An arginine on a helix, beside a largely hydrophobic loop, is the landmark of this site on CMP-N,N'-diacetyllegionaminic acid synthase. The binder is a 71-residue minibinder with three helices. All structures and changes in binding described here are computed, and none is measured at the bench.

Target sequence: MTTICTICARGGSKGVPRKNVRMLWGKPLIAHTIEQAQACNLIDAIYVSTDDEEIAAIAREYGAIVPFLRPAELATSEAGKLPVIIHLVEHVETLGVDVTRVVDLDPTSPLRDVADITAAVALLDTDTDTVITAYPADKNPYFNMVEAKEDGNIRLVKPSSDGVASRQAAPDVYAMNASIYVWHRDTLAKGLWAGRTRLHEMPHERSVDIDSEIDFKLVELLMGETRKKESENV

Starting design: DQDAEVNRHMGLMLAQNGRFNPEKFDTAEKRALLERAEKFLPHMEAGNGLPATIADVERVRDRLREAIARQ

The binder's first helix lies against target T2, G63, I65 and V97, and its second against P67 and T94 through V97. A binder loop follows target V66 through L69, and the third helix meets the arginine, R60. Each round modifies the best design so far and is compared with it.

Round 1 makes the substitution D56Q in the third helix, where the aspartate forms a salt bridge with target R60. The predicted loss is large. No reliable binding pose emerges, probably because neutral glutamine cannot replace the charge pairing.

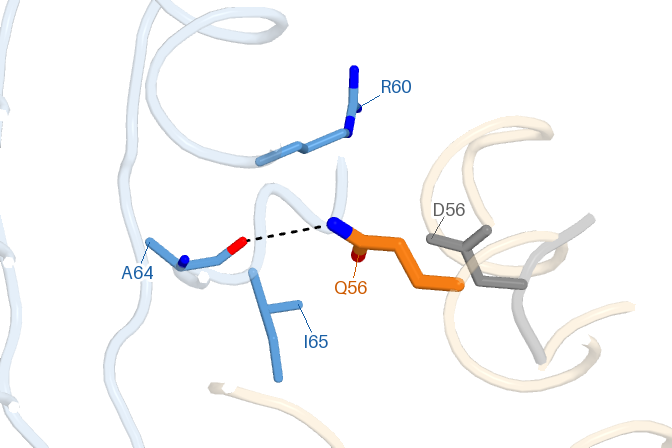
D56Q near target R60, A64 and I65, with the old side chain gray, the new one orange and target residues blue. Each close-up shows one of several predicted models, with close polar atoms joined by dashes; only those that persist from model to model count as bonds in the text.

Round 2 combines D1F, G49M and T53Y. D1 grazes target M1 and G49 grazes P67 and F68, while T53 packs against V66 and hydrogen-bonds to its backbone. The variant ranks far lower, with no dependable pose. Tyrosine may be too bulky for the threonine's place, but its effect is not isolated.

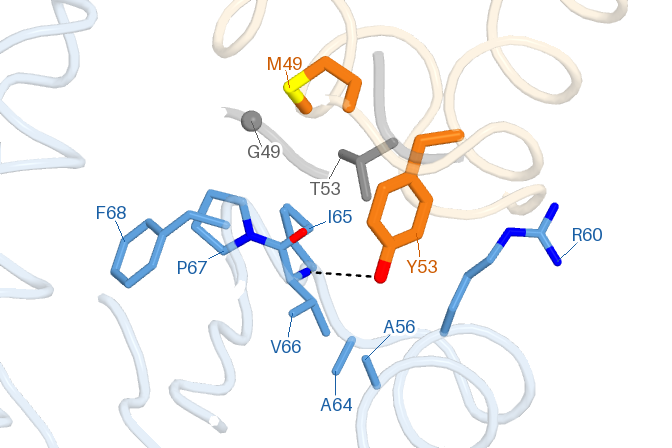
T53Y and G49M with target R60, V66, P67 and F68.

Round 3 tries N7D in the first helix, where the asparagine hydrogen-bonds to target T2 and rests on T2 and V97. This is predicted to be beneficial and is carried forward. The similarly shaped aspartate keeps the same contacts, so they do not explain the gain.

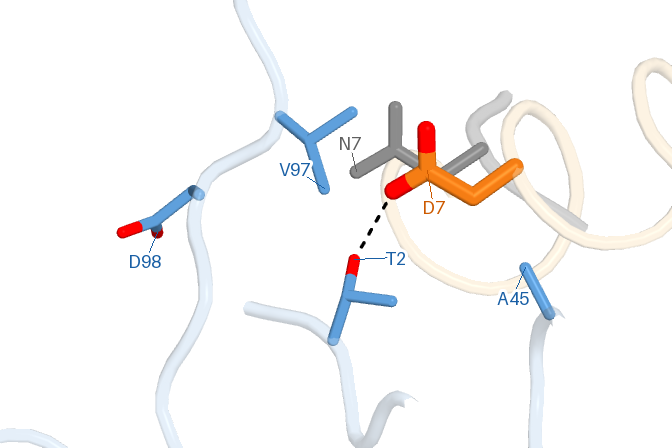
N7D beside target T2, A45, V97 and D98.

Round 4 pairs D3A with R8V in the same helix. D3 sits near the like charge of target D98, and R8 brushes D44. The pair comes out behind in the prediction. Neither new residue holds a steady contact, and the pose shifts: binder H9 engages target A45, Y47 and I65, while D7 leaves T2 and V97. Losing that attachment may outweigh any relief from repulsion.

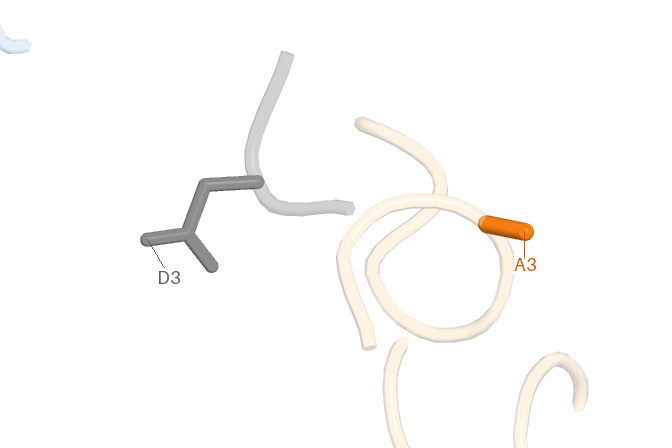
D3A, with the old binder laid onto the new pose and no target residue close enough to draw.

Round 5 tests L50M in the binder loop. The leucine packs against target V66, F68 and L69 and shares a backbone hydrogen bond with P67. Methionine is predicted to be strongly deleterious. It keeps the backbone bond and V66 but trades F68 and L69 for A56, and some contacts appear elsewhere. Hydrophobicity alone seems insufficient here, and leucine's branched shape probably fits better.

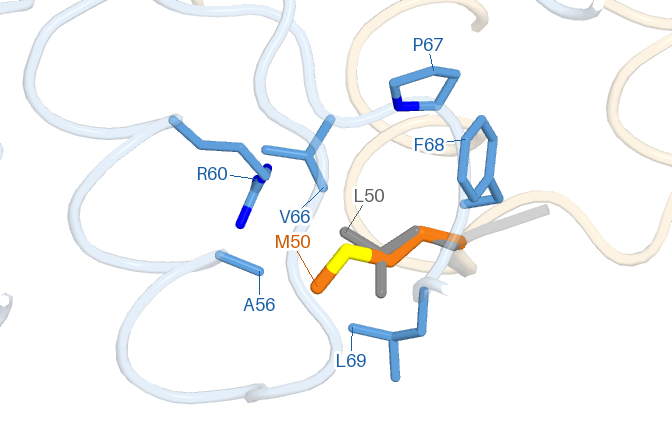
L50M among target A56, V66, P67, F68 and L69.

Round 6 introduces G49D and A52E. The glycine lightly touches target P67 and F68, and the alanine, in the third helix, rests on R60. A large predicted loss follows. D49 packs on P67 and hydrogen-bonds to target H91, and E52 lies against R60 with a backbone hydrogen bond but no salt bridge. Binder M44 loses P67, so the added polar contacts may come at the expense of hydrophobic packing.

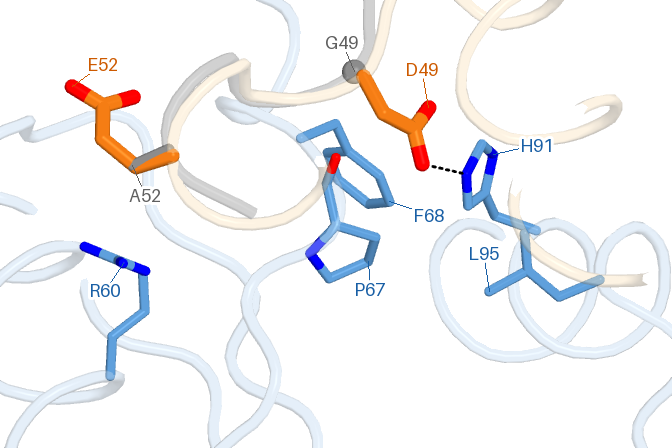
G49D and A52E with target R60, P67, F68 and H91.

Round 7 makes D1L at the binder's N-terminus, which only skims target M1. The substitution is predicted to be neutral and is not kept. Leucine finds no steady partner, as might be expected at a loose chain end, although binder R8 now packs on target D44.

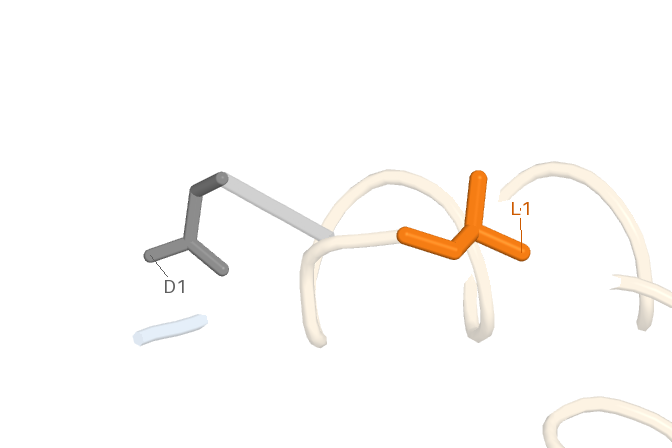
D1L, with the old binder laid onto the new pose and no target residue near enough to show.

Round 8 tries L50E, replacing the leucine that lies on target V66, F68 and L69. It ranks far lower. Glutamate keeps V66, L69 and the backbone bond to P67, and binder N48 gains a backbone bond with L69, but F68 is lost, as it is with methionine. A charge on this nonpolar patch is probably a further cost.

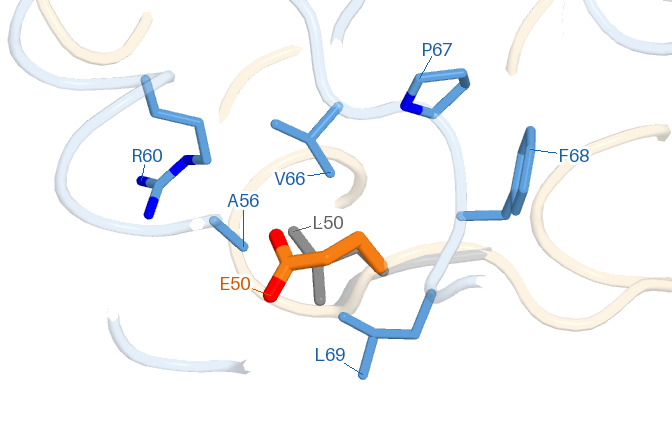
L50E against target V66, P67, F68 and L69.

Round 9 combines K39E, N48D and T53I. K39, in the second helix, rests on target G96, N48 grazes F68 and L69, and T53 bonds to the V66 backbone. The prediction puts this variant far behind, with no trustworthy pose. Isoleucine lacks threonine's hydroxyl, which may matter, though the added negative charges could also be responsible.

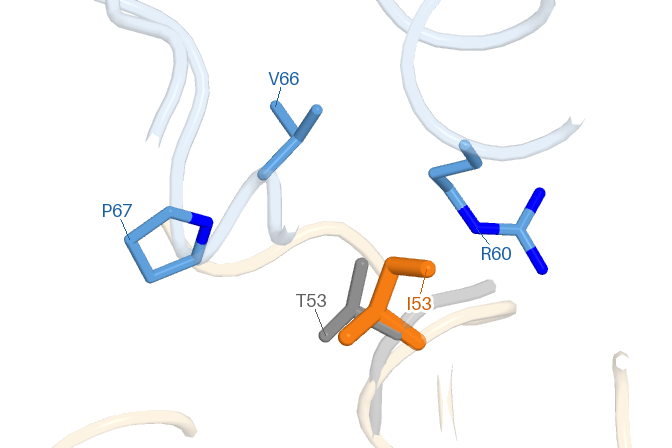
T53I near target R60, V66 and P67, with the variant laid onto the earlier design's pose.

Round 10 makes G11A in the first helix, where glycine lies in faint contact with target G63 and I65. The ranking is essentially unchanged, and glycine stays. The new methyl group packs on target A45 while binder L50 loses F68, effects that may offset each other. Losing F68 alone therefore seems an incomplete explanation for the earlier results at position 50.

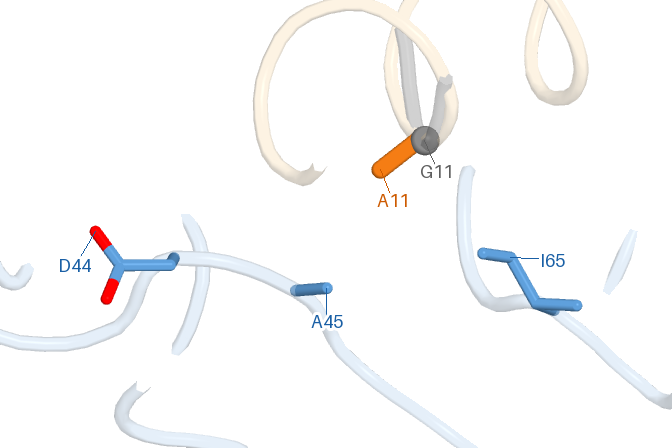
G11A beside target D44, A45 and I65.

Round 11 brings together D7P, R8E and R36K. D7 holds target T2 and V97, R8 brushes D44, and R36 skims L95 through V97. The set is predicted to be highly deleterious, and no pose is reliable. Proline could distort the helix and forfeit the T2 hydrogen bond, and glutamate could repel D44, but these possibilities are not separated.

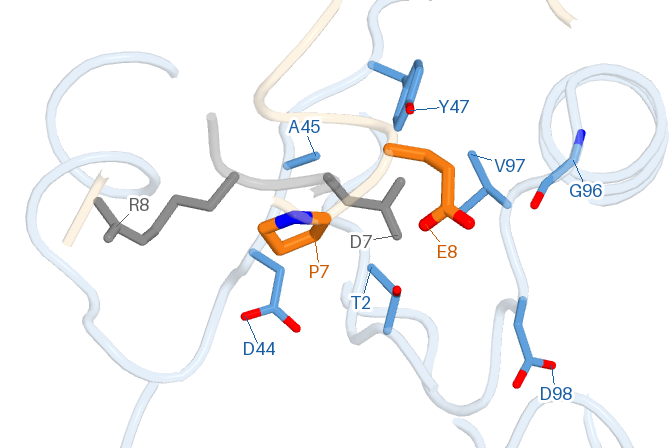
R8E and D7P near target T2, D44 and V97, with the variant laid onto the earlier design's pose.

Round 12 pairs D1Q with N48I. Both original residues make only glancing contact, D1 with target M1 and N48 with F68 and L69. The predicted loss is large, and the model settles on no convincing pose. Since position 1 tolerates leucine, suspicion falls on N48I, perhaps through the shape of the binder loop, but this remains an inference.

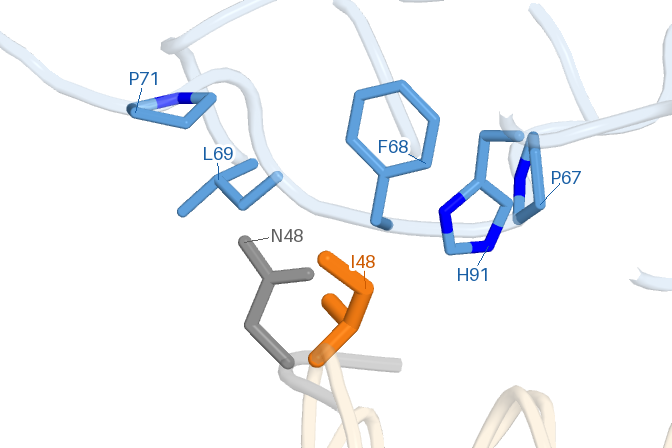
N48I near target P67, F68 and L69, with the variant laid onto the earlier design's pose.

Round 13 tests R36Q, N48Q and L50D. R36 and N48 sit at the fringes of target L95 through V97 and of F68 and L69, respectively, while L50 packs on V66, F68 and L69. The variant ranks far lower and has no credible pose. A short, charged side chain at position 50 is a plausible cause, given the methionine and glutamate results, though the other substitutions may contribute.

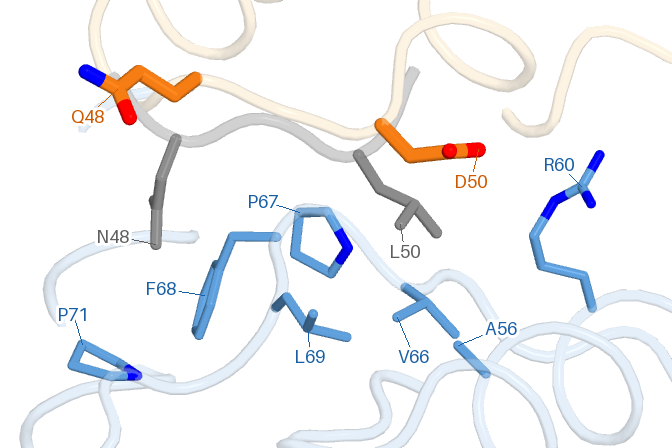
L50D and N48Q near target V66, F68 and L69, with the variant laid onto the earlier design's pose.

Round 14 makes A15G and H43I. A15, in the first helix, rests on target G63, and H43, in the second, packs on T94 and hydrogen-bonds to its backbone. The pair comes out ahead in the prediction, and both are kept. G15 only skirts target R60, E61 and G63, I43 packs on both T94 and L95, and binder R8 settles against D44. Added hydrophobic contact may more than repay the lost hydrogen bond, although neither substitution is tested alone.

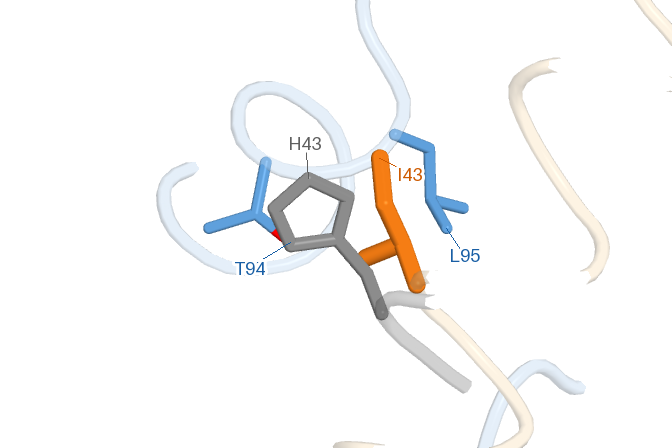
H43I against target T94 and L95.

Round 15 combines G15K, R36K and M44Q. G15 lies lightly against target R60, E61 and G63, R36 grazes G96 and V97, and M44, in the second helix, packs on P67. The result is a large predicted loss. K15 reaches target Q38, K36 bonds to the G96 backbone, and Q44 touches L95 and bonds to H91 and the P67 backbone. Meanwhile binder F40 loses V97, I43 loses T94, and N17 loses a hydrogen bond to R60. The new polar contacts apparently do not compensate for the disturbed fit.

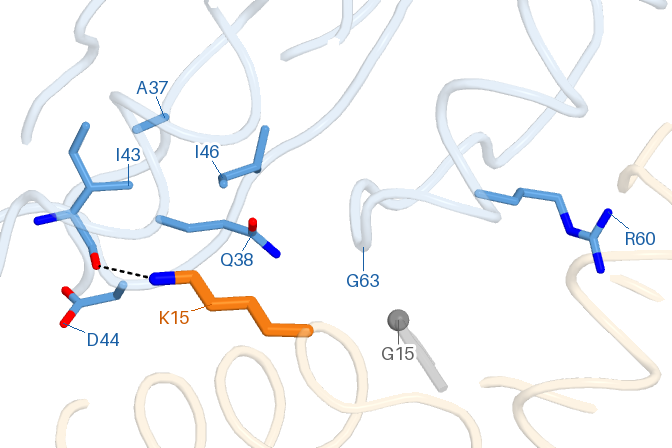
G15K with target Q38, R60 and G63.

Round 16 introduces E29Q, F40W and E45Q in the second helix. Neither glutamate touches the target steadily, while F40 packs on target L95 and V97. The set is predicted to be beneficial and is adopted. W40 packs on I65 and L95 and hydrogen-bonds to the L95 backbone, and the glutamines make no steady contact. The larger ring, with its NH donor, is a likely contributor, but removing two negative charges could also help.

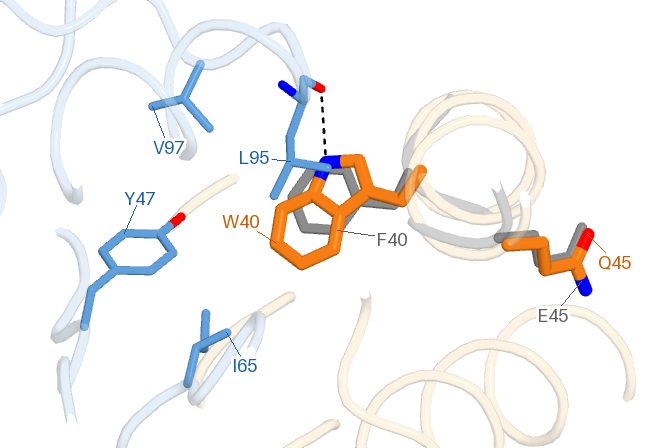
F40W and E45Q with target Y47, I65, L95 and V97.

The best design overall carries N7D, A15G, E29Q, F40W, H43I and E45Q. It ranks far higher than the start, and its interface is predicted with confidence.

Final design: DQDAEVDRHMGLMLGQNGRFNPEKFDTAQKRALLERAEKWLPIMQAGNGLPATIADVERVRDRLREAIARQ

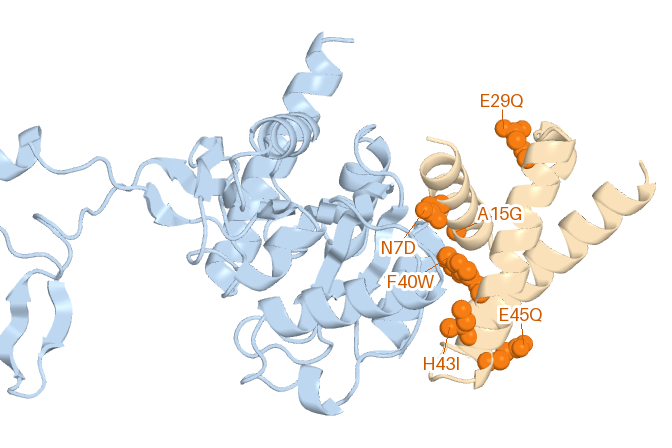
The final complex, with the target pale blue, the binder pale orange and side chains that differ from the start as orange spheres.

Against this target, the predictions favor a well-fitted hydrophobic center with a few precise polar contacts. The clearest preferences, each from single substitutions, are leucine at binder position 50 on target V66, F68 and L69, a negative charge at 56 for R60, and aspartate over asparagine at 7 beside T2 and V97. Combined substitutions suggest tryptophan at 40 spanning I65 and L95, isoleucine at 43 on L95, methionine at 44 on P67, threonine at 53 bonding to the V66 backbone, and small residues at 15 and 52. In the final model, binder L14 also covers I65 and R8 forms a salt bridge with D44.

The predictions argue against neutralizing D56 or putting methionine or an acid at position 50. Less certainly, they disfavor changing binder N48 or G49, placing proline in the first helix, and giving up hydrophobic packing for extra hydrogen bonds.